The site on Streptomyces recombination endonuclease VII posed a problem of mixed chemistry: aromatic and aliphatic side chains lay among charged ones, across helices and loops. A binder had to cover oily surface without stripping water from charges it could not pair.

Target sequence: MQHRRGRGLAPINLDRATAEGRTCSFGGCTRAVSSRGFCTGHYQQQSKGQPLTPLRKKRGQGAVQDMVRRGIIECRRCGEHKPVSEYSKLNASGVARPYCKPCNAEHVRLNNYKVTKEFIDLLLRFQRGNCAVCGDAHTGGRAMAVDHDHACCPGQGSCGNCVRGLVCDTCNRFGLGWYEGLRPELRTFDLLNKYLADPPVKRLRAELALLDE

Starting minibinder: VSPKELEEMYNFMLNVAKNFPSFLPFLKALAADEEDDEEDESEDAKMMRAMKKFAKEILKMFQ

A model of the two together, with the target as the first chain:
Amino acid sequence: MQHRRGRGLAPINLDRATAEGRTCSFGGCTRAVSSRGFCTGHYQQQSKGQPLTPLRKKRGQGAVQDMVRRGIIECRRCGEHKPVSEYSKLNASGVARPYCKPCNAEHVRLNNYKVTKEFIDLLLRFQRGNCAVCGDAHTGGRAMAVDHDHACCPGQGSCGNCVRGLVCDTCNRFGLGWYEGLRPELRTFDLLNKYLADPPVKRLRAELALLDE
Amino acid sequence: VSPKELEEMYNFMLNVAKNFPSFLPFLKALAADEEDDEEDESEDAKMMRAMKKFAKEILKMFQ
């Protein structure tokens, strides 16, 4: 359903169309035309064969400065209104998407593993909210760690393909961290061997492939 | 390796031993392992020596 405002009935009254160039053809959109009468966002929708819908409001540099001036900023990820002190970085070059410190830490962490939040949330539900190794939900309040094959990707990040599962901090540091470094003849713990042989991400991806049929 | 990390490791090993019987044979293998370079001061070697010590202590509880 397109808004009719700004069409030929009103263009005699829209200074932007005459002074600064044409405005996007989607009703209610104030963005400048990029291609074929649409802004970049609506042109992309059209070129992909998608319905034209209102675009998400882009926070400009001025909007961020206004929020900083008021001292309370809405986190774009969690939606909570928090004081400026809860934001470690406000990018001067056009910070339109400030994340509060916890949400930013999660965003950076997930990007380092090359996984989406949606995938991690689905994996957690697939694991029934529990650690993939010990089966318990740890009560420490920490988010579960993203485990991956360190032989594939040394260090803290991953390629995304070698992610194995979500594990509690204890199993991550003291179970998997040292167990995989043991000599093969010492790797006799069945629980860890079973996890390593058939990790939850492998099973989840197999199930997702079946749903695509 | 900090004293807090060693305490966390001990509590992890003890909890796993209480809940997973297949952990006990693993503890026995650790406790019987004779490869130990006491001069090795790397963090990995210190952790391995601590795990062997904890394995011996925990096995006594499950006699």

All structures and effects on binding described here were computed, and none was measured.

The binder had 63 residues, so every higher residue number belongs to the target. At the start, binder helix 1 set E8, M9 and F12 against target F174, with E8 also pairing with R173. Binder V16, F20, F23 and F26 gathered around target F189, loop residues D33 and E35 paired with R183, and helix 3 met W178 and L182. Each candidate was made from the parent, the best design so far, and compared with it.

## Candidate 1: S22A+F23Y

With S22A+F23Y, the binder's engagement with the target was predicted to be preserved. In helix 2, S22 had grazed target F189, D190 and L191, whereas A22 grazed only F189. Y23 lay against F189 as F23 had, suggesting that the retained ring did the same job despite its added hydroxyl. Target W178 lost binder F26 and gained D44. The parent was kept.

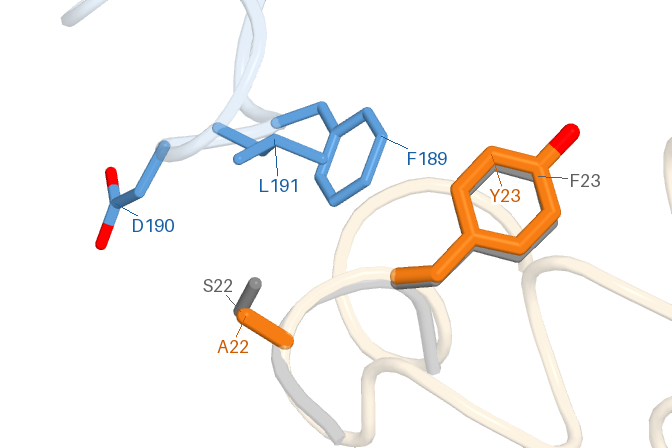
S22A+F23Y near target F189, D190 and L191, with old side chains gray, new ones orange and target residues blue. These views use one predicted model apiece and draw its polar contacts as dashes; the text counts only contacts that most of the models share.

## Candidate 2: F20M+D33M

The predicted outcome of F20M+D33M for engagement of the target was a large loss. Both positions lay in loops: F20 had rested on target F189 and L191, while D33 had formed a salt bridge with R183 and touched L186. The variant could not be placed reliably. Losing the ring, the charge or both could have been responsible, and neither edit was kept.

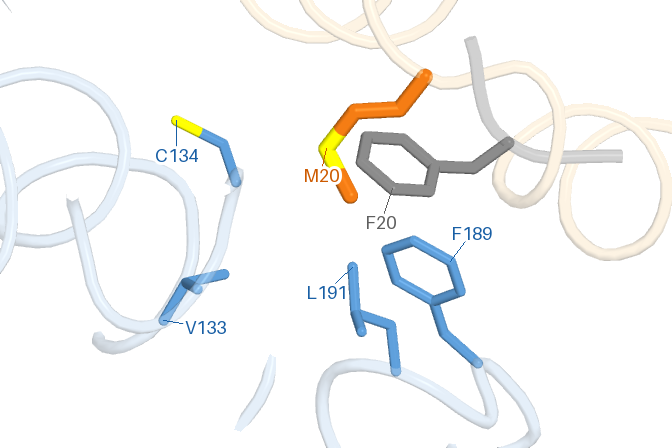
F20M with target V133, C134, F189 and L191.

## Candidate 3: F12G

As for F12G, the binder was predicted to hold the target more loosely. F12 had extended from helix 1 over target T170, C171, F174 and G175, and no dependable pose emerged without it. Glycine has no side chain to cover that patch and also favors helices poorly, so both packing and shape may have suffered. The edit was dropped.

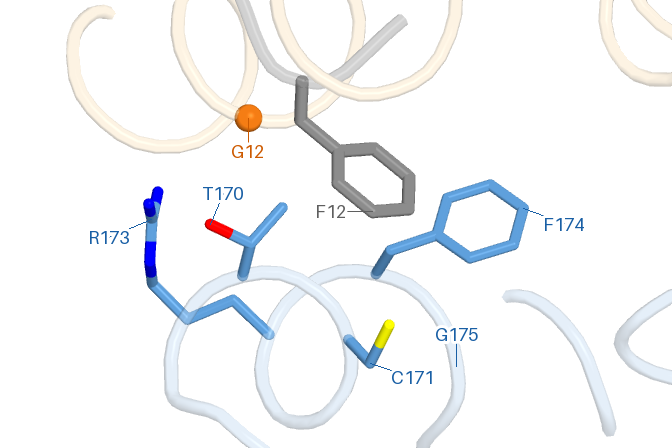
F12G with target T170, C171, R173, F174 and G175.

## Candidate 4: D33T+M48R

The D33T+M48R variant was predicted to bind worse, and its placement was uncertain. Threonine removed the loop charge that had paired with target R183. In helix 3, arginine replaced a methionine that had leaned on target L182, putting a charge where the contact had been nonpolar. Either change was a plausible cause, and the parent stood.

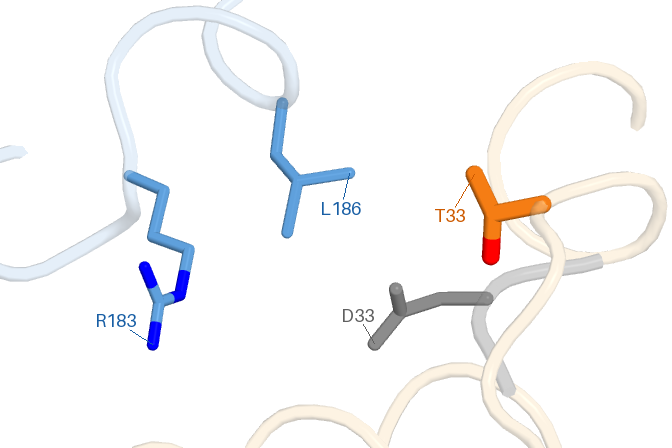
D33T with target R183 and L186.

## Candidate 5: F23V+F26Y

What F23V+F26Y did to predicted binding was weaken it greatly. In helix 2, F23 had met target F189, and F26 had nestled among W178, Y179, L182, T188 and F189. Valine shortened the reach of one position, while tyrosine added a hydroxyl that might have been costly to bury at the other. No trustworthy pose was available to separate these explanations. Both edits were discarded.

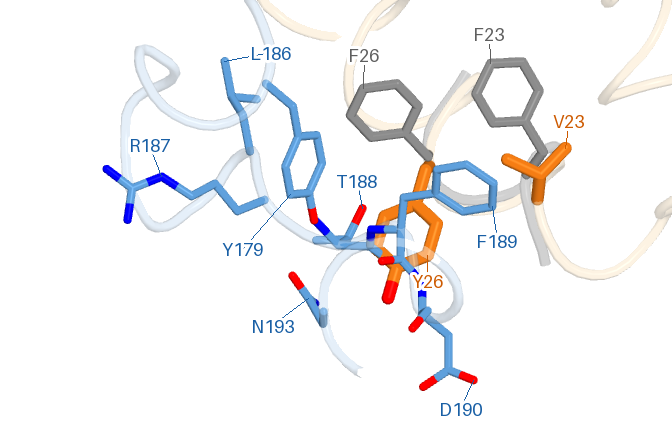
F23V+F26Y laid onto the parent's pose, with target residues including Y179, L186, T188 and F189.

## Candidate 6: E5S+E8L

When the binder took on E5S+E8L, its modelled engagement stayed about the same. In helix 1, S5 lost the faint contact E5 had made with target F174. L8 only brushed R173, giving up the salt bridge and the F174 contact of E8, and binder F26 came away from W178. That salt bridge therefore appeared dispensable here, perhaps because water competes well for exposed charges. The parent was unchanged.

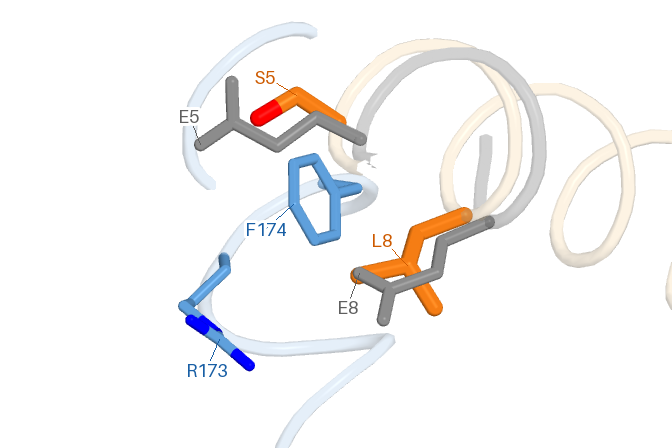
E5S+E8L with target R173 and F174.

## Candidate 7: F23K

The computed outcome of F23K was a large loss of engagement. The ring that had lain against target F189 became a flexible, charged chain, and the binder had no credible placement. Since tyrosine had been tolerated here and the valine-containing pair had not, position 23 seemed to need an aromatic ring. The edit was set aside.

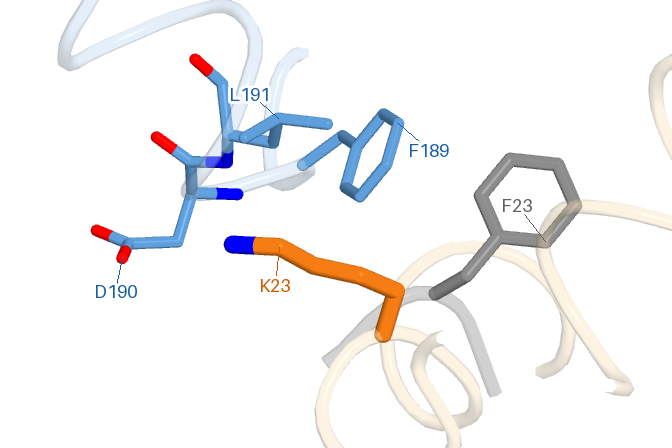
F23K laid onto the parent's pose, with target F189, D190 and L191.

## Candidate 8: V16M

With V16M, the binder was predicted to grip the target far more tightly. This helix 1 position contacted target F189 both before and after, while W178 exchanged binder F26 for D44, as it had without benefit in candidate 1. The contact partners alone did not explain the gain. Methionine, longer and unbranched, may have filled the space beside F189 better and suited the helix more than valine. This design became the parent.

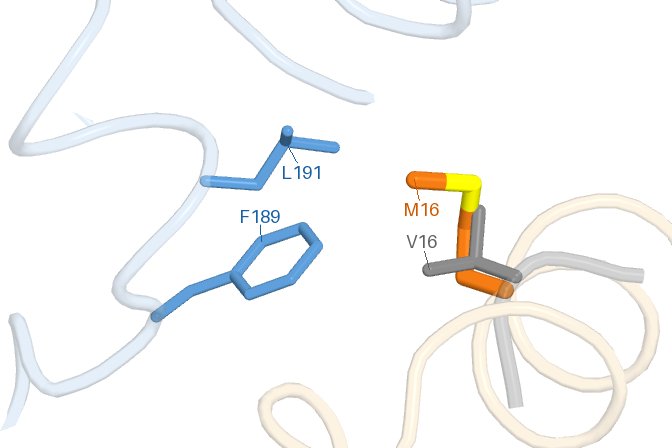
V16M with target F189 and L191.

## Candidate 9: E35D

The E35D variant was expected to bind about as well as the parent. The shorter aspartate kept both the close contact and the salt bridge with target R183, probably because the binder loop and the long arginine side chain could absorb the difference in reach. The edit was not carried forward.

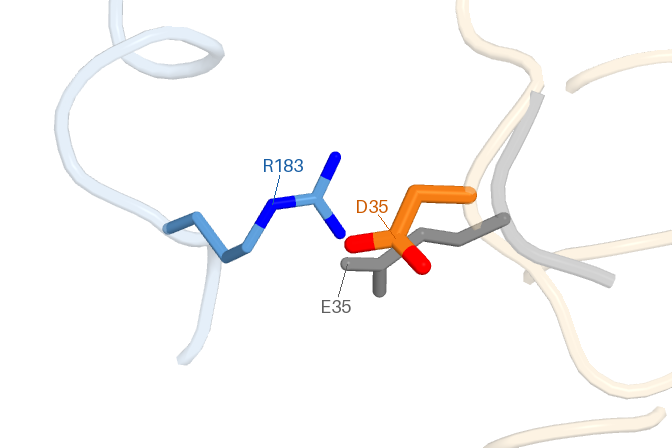
E35D with target R183.

## Candidate 10: F12H

The effect of F12H was to weaken predicted binding. H12 retained target T170 but lost C171, F174 and G175. Elsewhere, binder E8 left F174, M9 left W178 and F20 left F189, although E5 gained a salt bridge with R173. The smaller, more polar ring apparently covered the patch too poorly to hold its neighbors in place. F12 was retained.

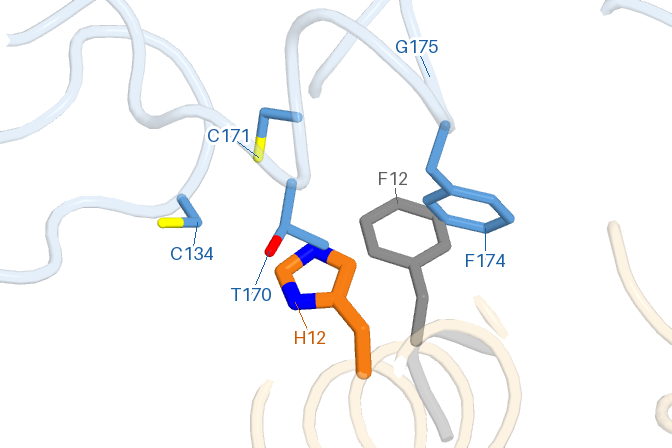
F12H with target C134, T170, C171, F174 and G175.

## Candidate 11: M9F

Once the binder carried M9F, its engagement was predicted to remain much the same. F9 reached from helix 1 to target F174 and W178, just as M9 did in the parent, and W178 traded binder D44 for F26. Either nonpolar side chain seemed adequate, with no evident reward for an extra ring. The parent kept M9.

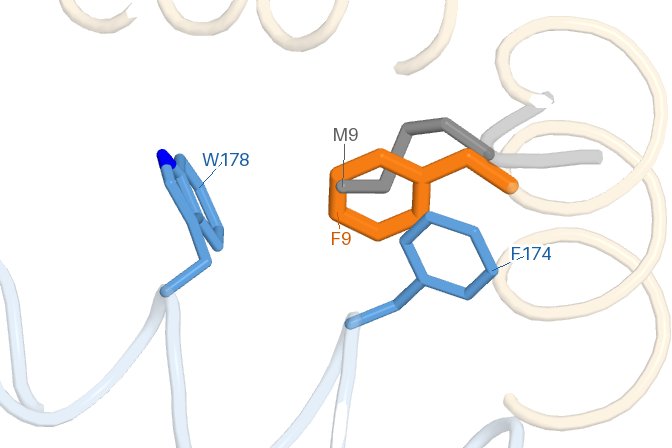
M9F with target F174 and W178.

## Candidate 12: M9Q+F12L

For M9Q+F12L, the modelled outcome was a loss of engagement. Q9 only skimmed target F174 and no longer reached W178, while L12 left the patch F12 had covered and met R173. Binder M16, F23 and F26 now touched F174, E8 left it, and D44 and M47 left W178. This suggested a shift of the whole binder, which could not be assigned to either edit alone. Neither was kept.

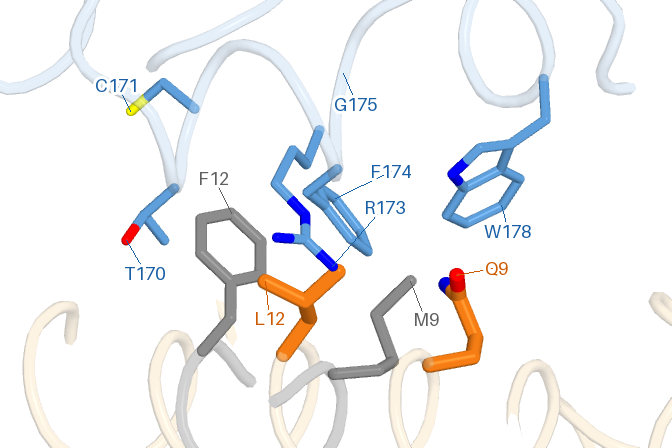
M9Q+F12L with target T170, C171, R173, F174, G175 and W178.

## Candidate 13: E8R+F20L

In the case of E8R+F20L, predicted binding was far looser. R8 put a positive charge near target R173, replacing a salt bridge with likely repulsion. L20 made only glancing contact with F189 and L191, whereas the parent's F20 had sat against both and C134. The smaller side chain may have compounded the charge conflict, but their shares were unresolved. The parent stood.

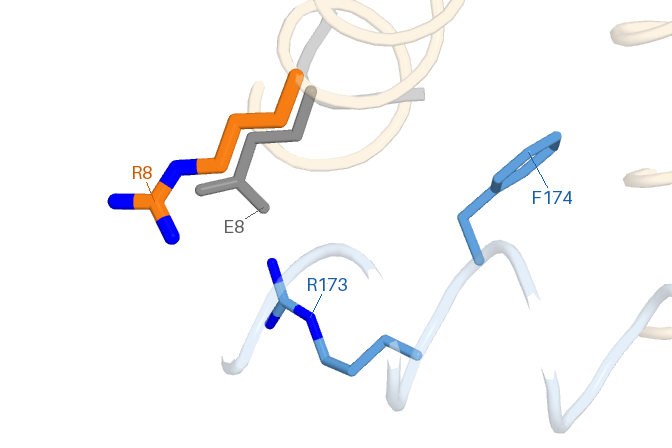
E8R with target R173 and F174.

## Candidate 14: A29V+E35W

The A29V+E35W variant was predicted to bind better. In helix 2, A29 had scarcely reached target L186 and T188; V29 settled against both, and binder F26 gained contact with T188. In the loop, W35 lay along R183 without the former salt bridge. Filling a small gap with valine was a plausible explanation, though tryptophan against arginine can also be favorable. Both edits entered the parent alongside V16M.

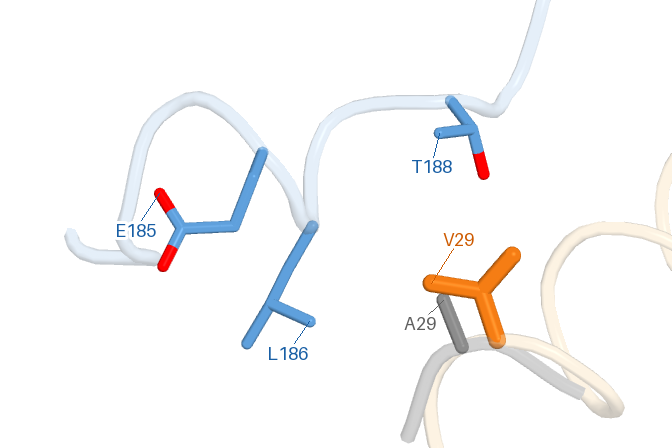
A29V with target E185, L186 and T188.

## Candidate 15: E5W

What E5W did to computed binding was leave it about as it was. W5 rested on target F174, where E5 had only grazed R173 and F174. Binder F26 and M51 gained contact with W178, but D44 and M47 lost it, and M48 left L182. The new helix 1 contact may have been offset by the rearrangement along helix 3. The edit was not adopted.

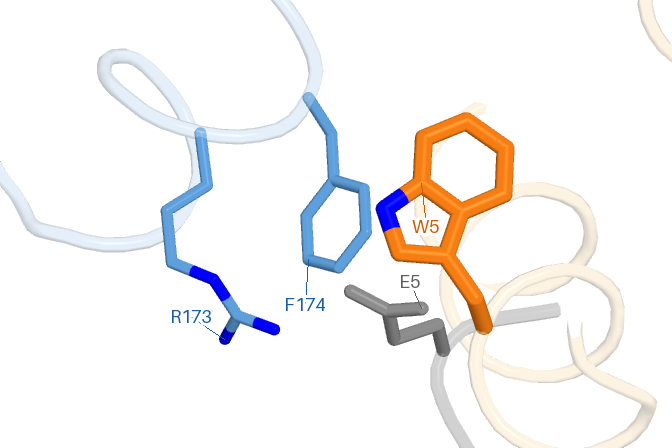
E5W with target R173 and F174.

## Candidate 16: N19K+F23Y

When the binder took on N19K+F23Y, its predicted engagement was enhanced. N19 in helix 1 had made no lasting target contact, whereas K19 formed a hydrogen bond to the backbone of C134 and a salt bridge with D136. Y23 kept the F189 contact. The long, positive lysine seemed well suited to this acidic loop, although it was never tested alone. Both edits were carried into the parent.

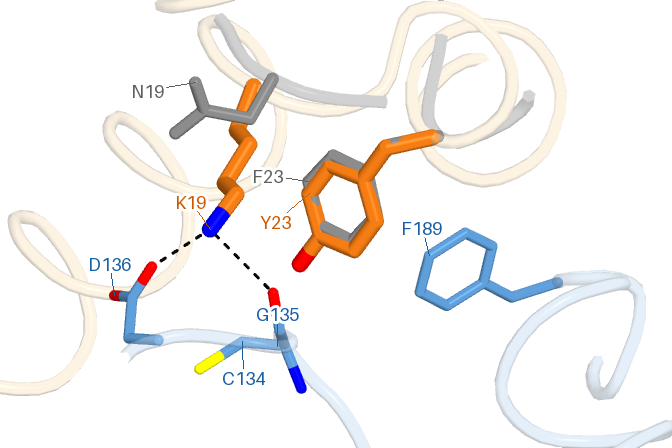
N19K+F23Y with target C134, G135, D136 and F189.

## Candidate 17: F12M+S22D

The expected outcome of F12M+S22D for engagement was a loss. M12 held only target T170 from the patch F12 had covered, while D22 brushed F189 as serine had. Binder L30 and M48 gained L186, but F26 lost T188 and D44 lost W178. Reduced coverage at position 12 fitted the earlier replacements, though a cost from the new charge could not be excluded. The parent was retained.

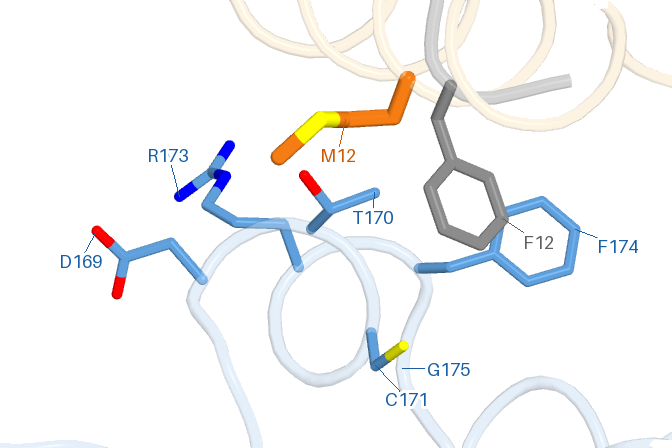
F12M with target D169, T170, C171, R173, F174 and G175.

## The resulting design and the target's preferences

The best design was candidate 16, which carried V16M+N19K+F23Y+A29V+E35W. It was predicted to bind far better than the start, and its interface was modelled with confidence.

Final sequence: VSPKELEEMYNFMLNMAKKFPSYLPFLKVLAADEWDDEEDESEDAKMMRAMKKFAKEILKMFQ

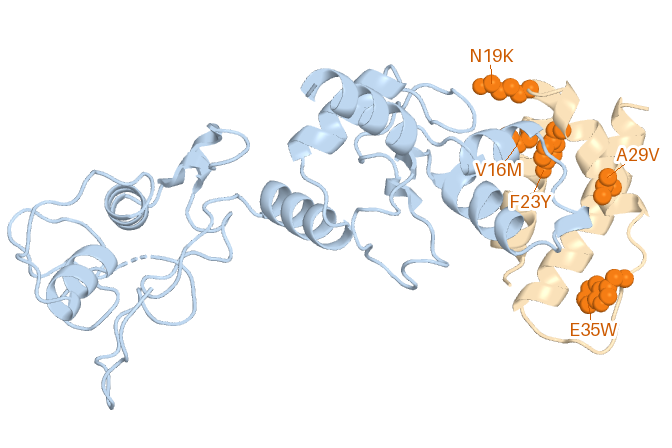
The whole final complex, with the target pale blue, the binder pale orange and side chains that differ from the start as orange spheres.

The predictions favored a closely fitted nonpolar cluster around target F189: methionine at binder position 16, phenylalanine at 20 and 26, and phenylalanine or tyrosine at 23. V16M was the only gain traced to a single edit, while the evidence for 20 and 26 came from paired edits. A second anchor was binder F12 over target T170, C171, F174 and G175, where every variant with a smaller or more polar residue fared worse.

Around these anchors, the favored design placed valine at 29 against target L186 and T188, and lysine at 19 beside C134 and D136, each introduced with a partner edit. It kept binder D33 paired with R183 and the helix 3 methionines over W178 and L182. Positions 5, 9 and 35 accepted more than one side chain. Binder K52 remained near the like charge of R183, an untested possible liability.

The predictions argued against lysine at 23 and against giving up the ring of F12. Less directly, they disfavored nonaromatic residues at 20, valine at 23, a hydroxyl at 26, loss of the acid at 33, and arginine facing target R173 or L182. Overall, they favored keeping the central rings, filling the space beside them with nonpolar side chains, and placing complementary charges at the rim.